Antibody Fv design against primosomal replication protein N

The site on primosomal replication protein N from Betaproteobacteria poses a mixed chemical problem: its strands and loops present nonpolar side chains, charged groups and exposed backbone. A binder has to cover the greasy parts without stripping water from polar groups that then find no partner. All structures and outcomes here are model predictions, and experiments might show something different.

Target: MTNQFVLSARLQALNTLRYTPAGLAALDLWLEHESTAKEAGIERQVQLRIKALAFGAIAQTLARQDLNTEYGFTGFIATSRNGKGVVFHIQELLPQSLTS

Starting design: VH: EVQLVQSGAEVKKPGSSVKVSCKASGGTFSYYNVSWVRQAPGQGLEWMGGIYPYFGKTNYAQKFQGRVTITADESTSTAYMELSSLRSEDTAVYYCARETYSDPDELIWGQGTLVTVSS VL: NFMLTQPHSVSESPGKTVTISCTRSSGSIGRNDVYWYQQRPGSAPTTVIYRDSERPSGVPDRFSGSIDSSSNSASLTISGLKTEDEADYYCQSAGNSNFGMVFGGGTKLTVL

Modelled complex:
């Protein structure tokens, strides 16, 4: 089975950069997304705030960004370890997400 | 909850090799990051190396570089540590330990594998 | 890399408080997170503190961790000591580069 999630979102909140026992950088963050979508021919406003997790170089890059910076993300969705929600695990920043 | 189960105890001759396995039964993650840590009798914990499949990397402590090989088989969720050119001072309990990729960050430890090198 | 130095042993009576130090020889103790492990005889280590001061689920709140930047050290504090706390305790931090681990030498806690 596949689990691929693609989202354009802005950085709404960033926790402090942390390090695993072996020194892998890790960042907990919140993403915020707004768009308009069609569903069964009906146009609707879409608003999403989702918890995300990044590791390694992506975590270090995101930790240096200002809030409200917009990116395209790819990754997967998983149940949080405590079972109380979902977490977007960020695997890649899309190539066009930061051009300047 | 992830559990790590290691292969059984081994008795080895000096100059031979040992290969210890560590099988994970996974939770919601489909991948793992495994380190190997040994403990000689009456001694402390000593990191040997690890495999970091998320980054496609193996990393070894300098003390063991050239003697240790760490591999993983993702299809069976099993990691392996092979130590060659065994000496009596390699007698130890060998642990695998897996990092979690979620809060809380921690190590989940295997039960340990005793390797005895008799001279 | 650096070394993490712990006292070889500490002892204290049931109900009292003990503190185990972990001093980093070079570079800042705050550069990486500090982890603490408990190991009972014949058993694998278990985590009692992660991220300097956080407890995993199931670890009693009488276990606490702290960082002292001025002495470049971490501390594990166990209050309300119980005989079941008798174990070896290890601090651990990531190595300077290349995703490695450095363990302290370990501290044997005796509860008299």
């Amino acid at each position: 089975m596949t689990n691929q999630f693609v989202l354009s979102a802005r950085l709404q909140a960033l926790n402090t950069l942390r390090y695993t026992p072996a020194g892998l950088a890790a960042l907990d963050l919140w993403l915020e997304h707004e768009s308009t979508a069609k569903e069964a021919g009906i146009e609707r406003q879409v608003q999403l705030r989702i918890k995300a997790l990044a590791f390694g170089a992506i975590a270090q890059t995101l930790a240096r960004q200002d809030l409200n910076t917009e990116y395209g993300f790819t990754g997967f969705i998983a149940t949080s370890r405590n079972g109380k929600g979902v977490v977007f695990h960020i695997q890649e920043l899309l190539p066009q997400s930061l051009t300047s | 909850e992830v559990q790590l189960v290691q292969s059984g105890a081994e008795v080895k001759k000096p100059g031979s090799s040992v290969k210890v396995s560590c099988k994970a039964s996974g939770g919601t993650f489909s991948y793992y990051n495994v380190s190997w840590v040994r403990q000689a009798p009456g001694q402390g914990l000593e990191w040997m190396g690890g495999i970091y499949p998320y980054f496609g990397k193996t990393n070894y402590a300098q003390k063991f570089q050239g003697r240790v090989t760490i591999t993983a088989d993702e299809s069976t969720s099993t990691a392996y540590m092979e130590l060659s050119s065994l000496r009596s001072e390699d007698t130890a309990v060998y642990y695998c330990a897996r990092e979690t990729y979620s809060d809380p960050d921690e190590l989940i430890w295997g039960q340990g594998t005793l390797v005895t090198v008799s001279s | 890399n650096f070394m993490l130095t712990q006292p070889h042993s500490v002892s204290e009576s049931p109900g009292k408080t003990v503190t185990i130090s972990c001093t980093r020889s070079s570079g800042s103790i705050g550069r990486n997170d500090v982890y603490w492990y408990q190991q009972r005889p014949g058993s694998a280590p278990t985590t009692v503190i992660y991220r300097d001061s956080e407890r995993p689920s199931g670890v009693p709140d009488r276990f606490s961790g702290s960082i002292d930047s001025s002495s470049n050290s971490a501390s594990l504090t166990i209050s309300g000591l119980k005989t079941e706390d008798e174990a070896d305790y290890y601090c651990q931090s990531a190595g300077n580069s290349n995703f490695g681990m450095v363990f302290g030498g370990g501290t044997k806690l005796t509860v008299l």

Numbering is sequential along each chain. Binder residues carry VH or VL, and residues without a prefix belong to the target. At the start, CDR-H3 and CDR-L3 meet around the target's T20–P21–A22 turn, while VH D105 forms a salt bridge with R18.

1. Owing to VH F29S and VH E99L, the complex is predicted to weaken greatly. VH E99 hydrogen-bonds to T20 and the A22 backbone, which a leucine side chain cannot do. That is a plausible cause, but the variant cannot be placed reliably, and VH F29, though it has no lasting target contact, may support its own loop. The starting design remains the running best.

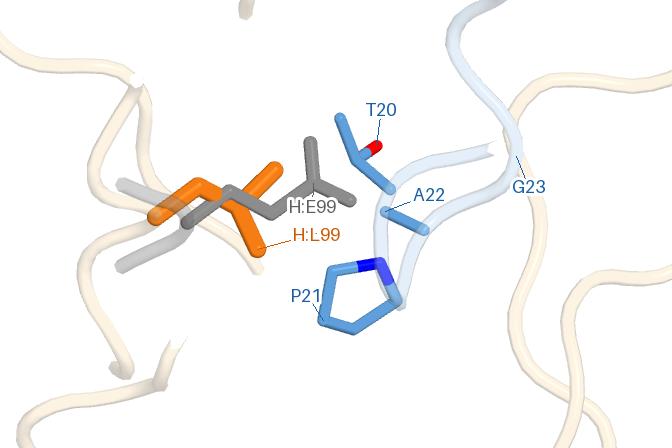
VH E99L beside target T20, P21, A22 and G23, with the old side chain gray, the new one orange and target residues blue. In every panel, a dashed line is a polar contact in that particular model; the text goes by what most predictions agree on, which may be fewer bonds.

2. The predicted outcome of VH F29V and VL M101W is a large loss of binding. VL M101 rests against P21 and A22, where a rigid indole may not fit as flexible methionine does. The variant's binding geometry is uncertain, and replacing VH F29 could also contribute. Neither mutation is kept.

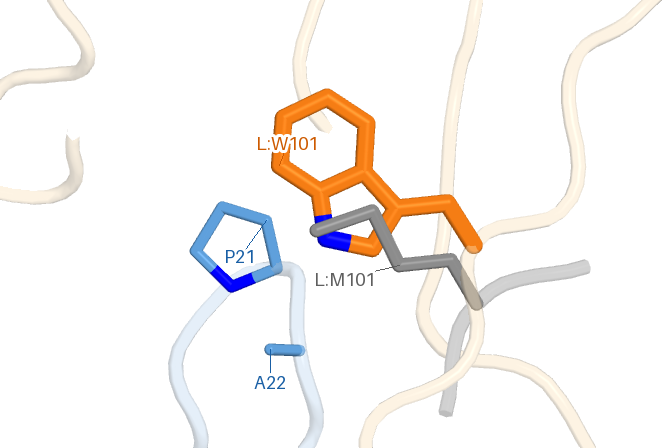
VL M101W beside target P21 and A22.

3. With VL A94Y and VL G100Y, binding is expected to decrease sharply relative to the running best. VL A94 lies against A22, and VL G100 shares a backbone-to-backbone hydrogen bond with it. Tyrosines at these small positions may crowd the turn or reshape CDR-L3, although no dependable pose emerges to show this. Both are dropped.

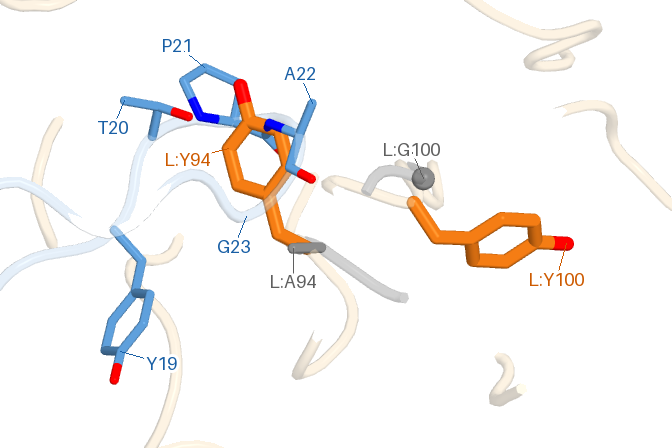
VL A94Y and VL G100Y laid onto the earlier design's pose, beside target Y19 through G23.

4. VH F29I and VL S93I make modelled binding weaker. VL S93 only grazes P21, VH F29 has no steady partner on the target, and the variant's placement is unresolved, so contacts explain little. Every round replacing VH F29 has fared badly, which suggests a structural role without isolating one. The starting design stays.

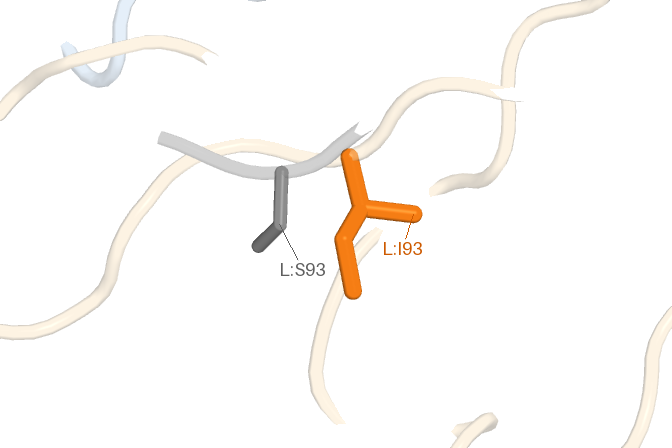
VL S93I, with no target residue close enough to be drawn.

5. Judged against the running best, VH F55E and VH P104G confer improved predicted binding. In CDR-H2, the phenylalanine lies against target L24 and F55; the glutamate instead meets G56 and A57 and hydrogen-bonds to the A57 backbone. A carboxylate suits an exposed backbone amide, while glycine may let CDR-H3 relax at the cost of proline's faint contact with R81. R81 exchanges its VH E1 salt bridge and VH T100 contact for packing with VH D103 and VL Y50. Either mutation could be responsible, and both are carried forward.

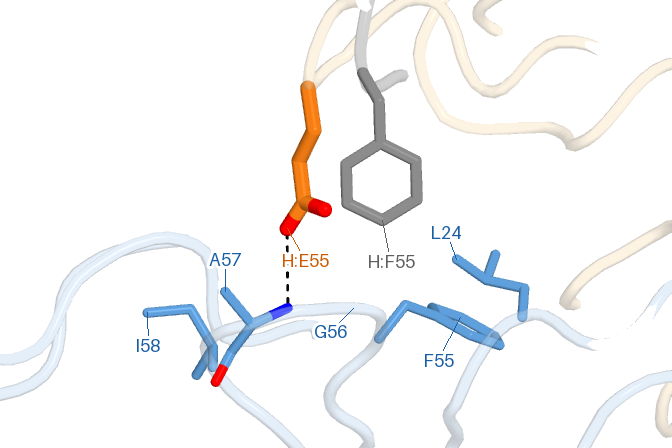
VH F55E among target L24, F55, G56, A57 and I58.

6. Owing to VH Y31N and VL N98G, the modelled complex strengthens. In CDR-H1, asparagine gives up the tyrosine's contact with Q91. In CDR-L3, glycine brushes Y19, A22 and G23, where the asparagine makes no stable contact, and VH E99 regains packing against A22. A closer fit around the turn is possible, though these small changes hardly settle the cause. Both mutations join the running best.

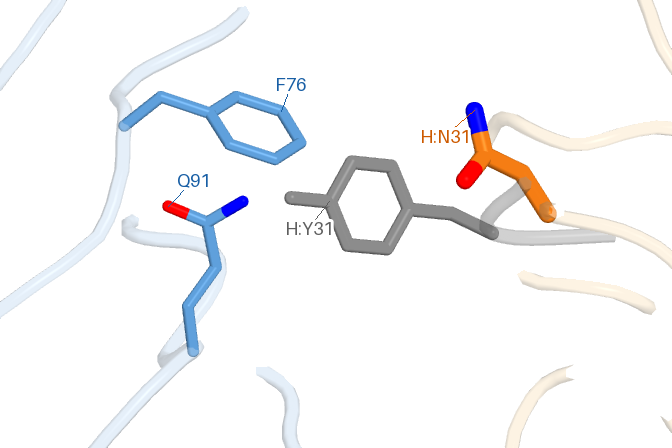
VH Y31N with target F76 and Q91.

7. The computed outcome of VH N33Y and VL A94M is a loss of binding. Both original residues only skim the turn, whereas the tyrosine presses on A22 and the methionine on Y19 and G23. Backbone hydrogen bonds appear elsewhere, but VH E99 loses its packing with A22 and VL Y50 its hydrogen bond to R81. The added bulk may displace better interactions than it supplies. Neither is retained.

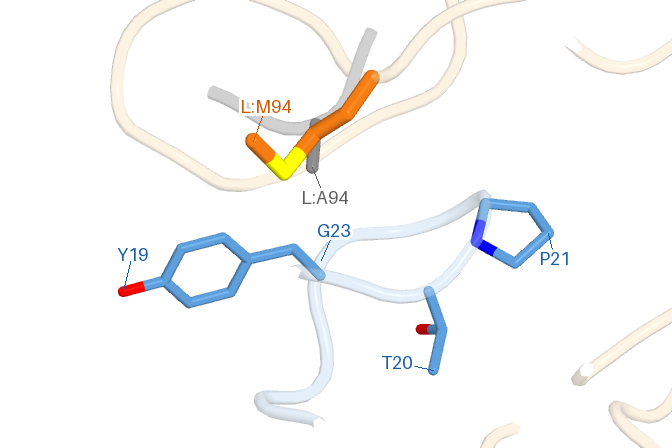
VL A94M beside target Y19, T20, P21 and G23.

8. With VH Y52I and VL Y50F, binding is expected to fall far below that of the running best. At the VL framework position, phenylalanine still lies against R81 but lacks the hydroxyl that hydrogen-bonds to it. Neither VH Y52 nor its replacement holds a steady target contact, yet VH E99 loses its packing with P21. The missing hydroxyl, lost aromatic support from CDR-H2, or both may account for the drop. Both tyrosines stay.

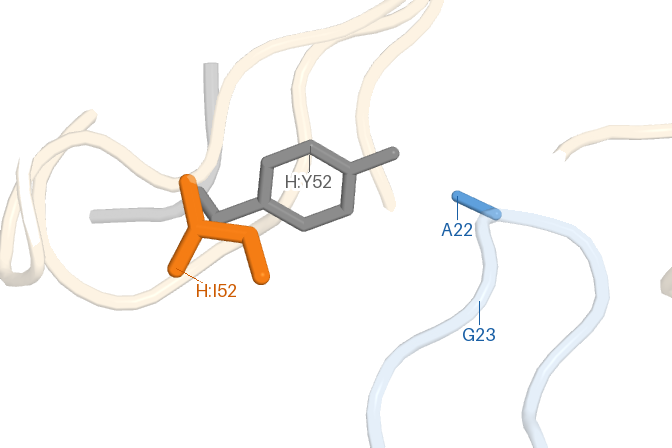
VH Y52I near target A22 and G23.

9. VH N33A and VL A94W make predicted binding weaker. Tryptophan reaches Y19 and G23, while the new alanine in CDR-H1 only grazes A22 and L24. As in round 7, VH E99 loses its packing against A22, so extra coverage beside the turn seems not to compensate for a disturbed fit. The running best is unchanged.

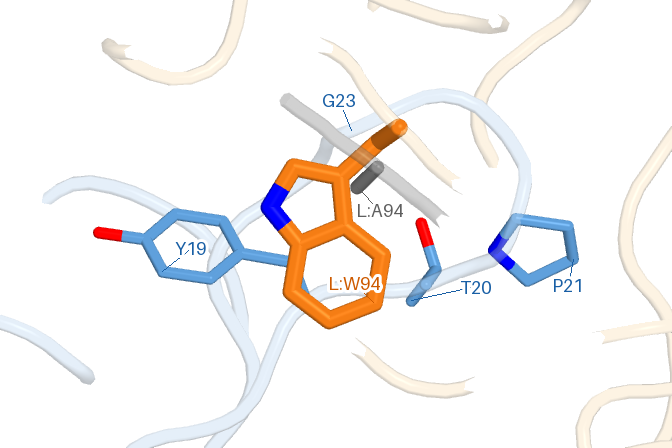
VL A94W beside target Y19, T20, P21 and G23.

10. Judged against the running best, VH D103E and VL R31K confer no real change in computed binding. The longer CDR-H3 acid trades a backbone hydrogen bond to R18 for contact with L53 and R81 and a hydrogen bond to the R81 backbone, apparently an even exchange. Neither basic residue at VL 31 steadily engages the target. The pair is not adopted.

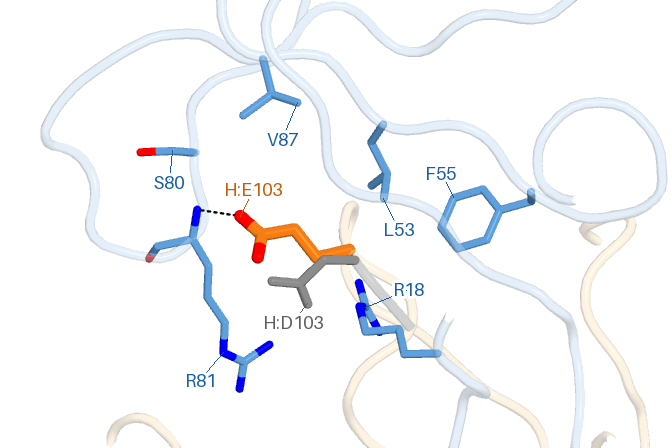
VH D103E among target R18, L53, F55, S80 and R81.

11. Owing to VH N33S and VH Y54R, the complex is predicted to weaken. Arginine hydrogen-bonds to the backbone of Q91, a residue the tyrosine hardly reaches, but serine remains marginal at the turn and VH E99 again loses its A22 packing. That loss accompanies tyrosine, alanine and serine at VH 33, suggesting that asparagine helps position VH E99. Both mutations are discarded.

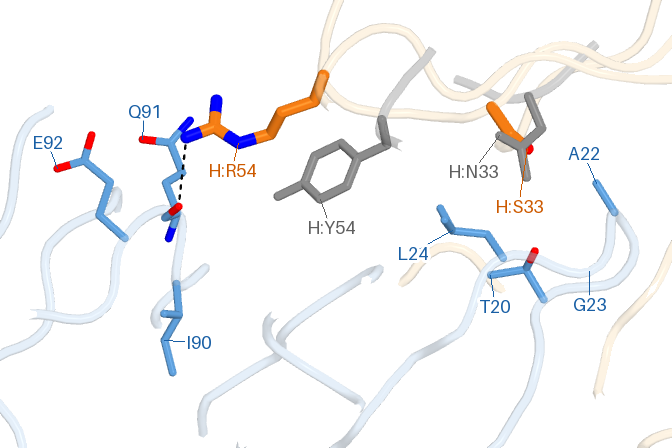
VH Y54R and VH N33S with target T20, A22, L24 and Q91.

12. The expected outcome of VH S102D and VH D103E is essentially unchanged binding. Aspartate, like the serine it replaces, makes only glancing contacts around L53 and H89. Glutamate again meets L53 and gives up the backbone bond to R18. The added negative charge finds no salt bridge, which may explain the lack of benefit. The running best stands.

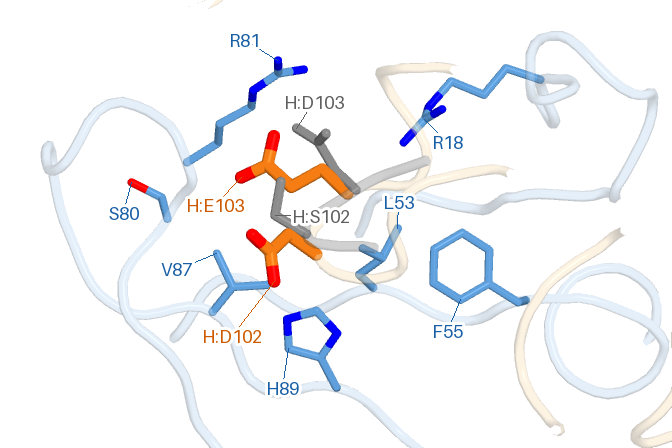
VH D103E and VH S102D among target R18, L53, F55, R81 and H89.

13. With VH G104N and VL S97M, binding is expected to increase relative to the running best. Asparagine settles against R81, whereas glycine only skims T20, P21 and F55; methionine, like serine, just brushes Y19. The pose shifts, and VH D103 gains a hydrogen bond to S80. VH E99 trades packing with T20 and P21 for L24, and VL Y50 loses its R81 hydrogen bond, so that particular bond appears dispensable here. The contacts point toward the CDR-H3 mutation without isolating it. Both are carried forward.

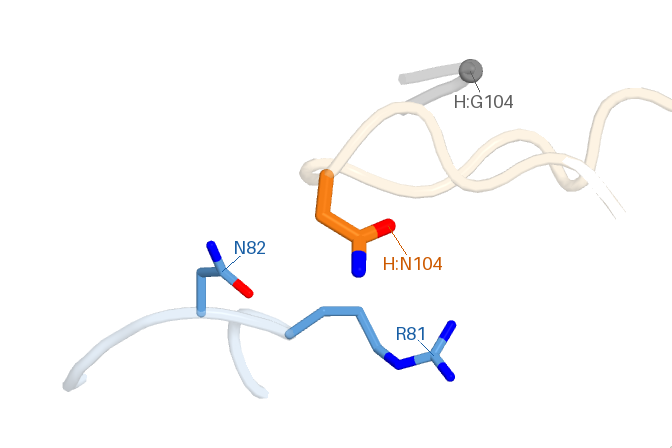
VH G104N beside target R81 and N82, with the old binder laid onto the new pose.

14. VL Y35I and VL A94F make modelled binding much weaker. Isoleucine in CDR-L1 keeps contact with P21 but offers no aromatic face to the proline ring. Phenylalanine spreads over Y19, P21, A22 and G23, and the pose shifts. Crowding at VL 94 would fit all the larger residues tried there, although each comes with another mutation. Neither change is kept.

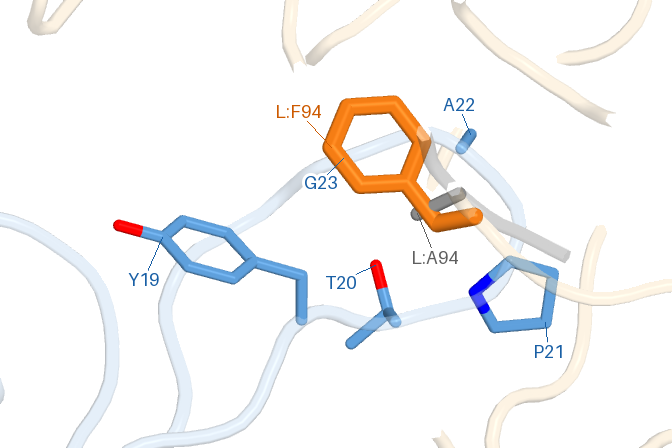
VL A94F beside target Y19 through G23.

15. Judged against the running best, VH S102F and VH D103G confer greatly diminished predicted binding. Phenylalanine covers L24 and F55, but VH Y101 loses both and VH E99 loses L24, so the ring seems merely to displace its neighbours. Glycine forfeits the aspartate's hydrogen bonds to S80 and the R81 backbone. A new bond from VL R31 to the L17 backbone apparently cannot compensate, and the pair is dropped.

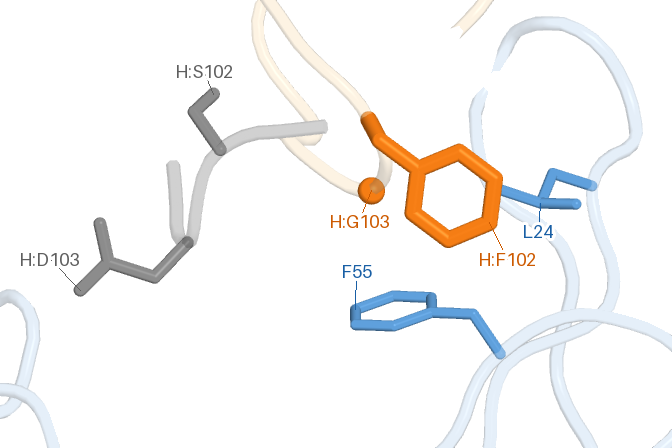
VH D103G and VH S102F with target L24 and F55, the old binder laid onto the new pose.

The overall best is the design from round 13, carrying VH Y31N, VH F55E, VH P104N (by way of glycine), VL S97M and VL N98G. It is predicted to bind far better than the start, with moderate confidence in the modelled interface.

Final design: VH: EVQLVQSGAEVKKPGSSVKVSCKASGGTFSNYNVSWVRQAPGQGLEWMGGIYPYEGKTNYAQKFQGRVTITADESTSTAYMELSSLRSEDTAVYYCARETYSDNDELIWGQGTLVTVSS VL: NFMLTQPHSVSESPGKTVTISCTRSSGSIGRNDVYWYQQRPGSAPTTVIYRDSERPSGVPDRFSGSIDSSSNSASLTISGLKTEDEADYYCQSAGNMGFGMVFGGGTKLTVL

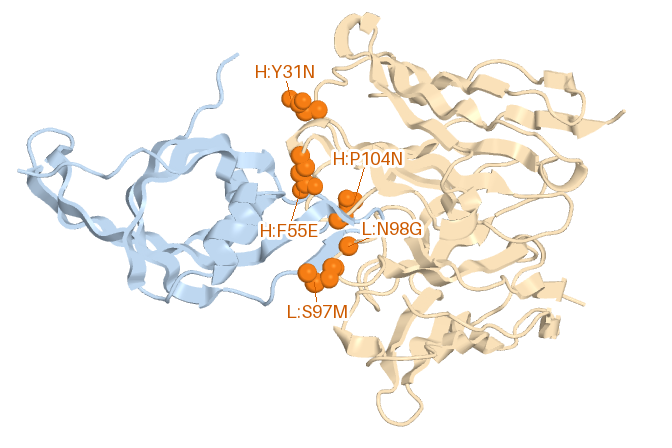
The whole final complex, with the target pale blue, the binder pale orange and side chains that differ from the start as orange spheres.

The predictions favor a binder that fits closely around the target's T20–P21–A22 turn. Its polar groups take hydrogen bonds from the carboxylate of VH E99, the hydroxyl of VH Y52 and the amide of VL Q92, while aromatic or aliphatic side chains at VL Y35, VL M101 and VH L107 surround the proline. Next to the turn, the ring of VH Y101 covers L24 and F55. The target's arginines suit acids, with VH D105 pairing with R18 and VH E106 with R81; VL R51 pairs with D28 despite lying near the like charge of R18. The S80–N82 loop suits polar partners at VH D103, VH N104 and VL Y50.

Because every round pairs its mutations, the cautions remain inferences. The predictions favor keeping VL A94 and VL G100 small, and retaining VH F29 and VH N33 even though they make little or no contact. They disfavor removing the polar groups that face the target's loops, and adding bulk that wins new contacts by displacing existing ones.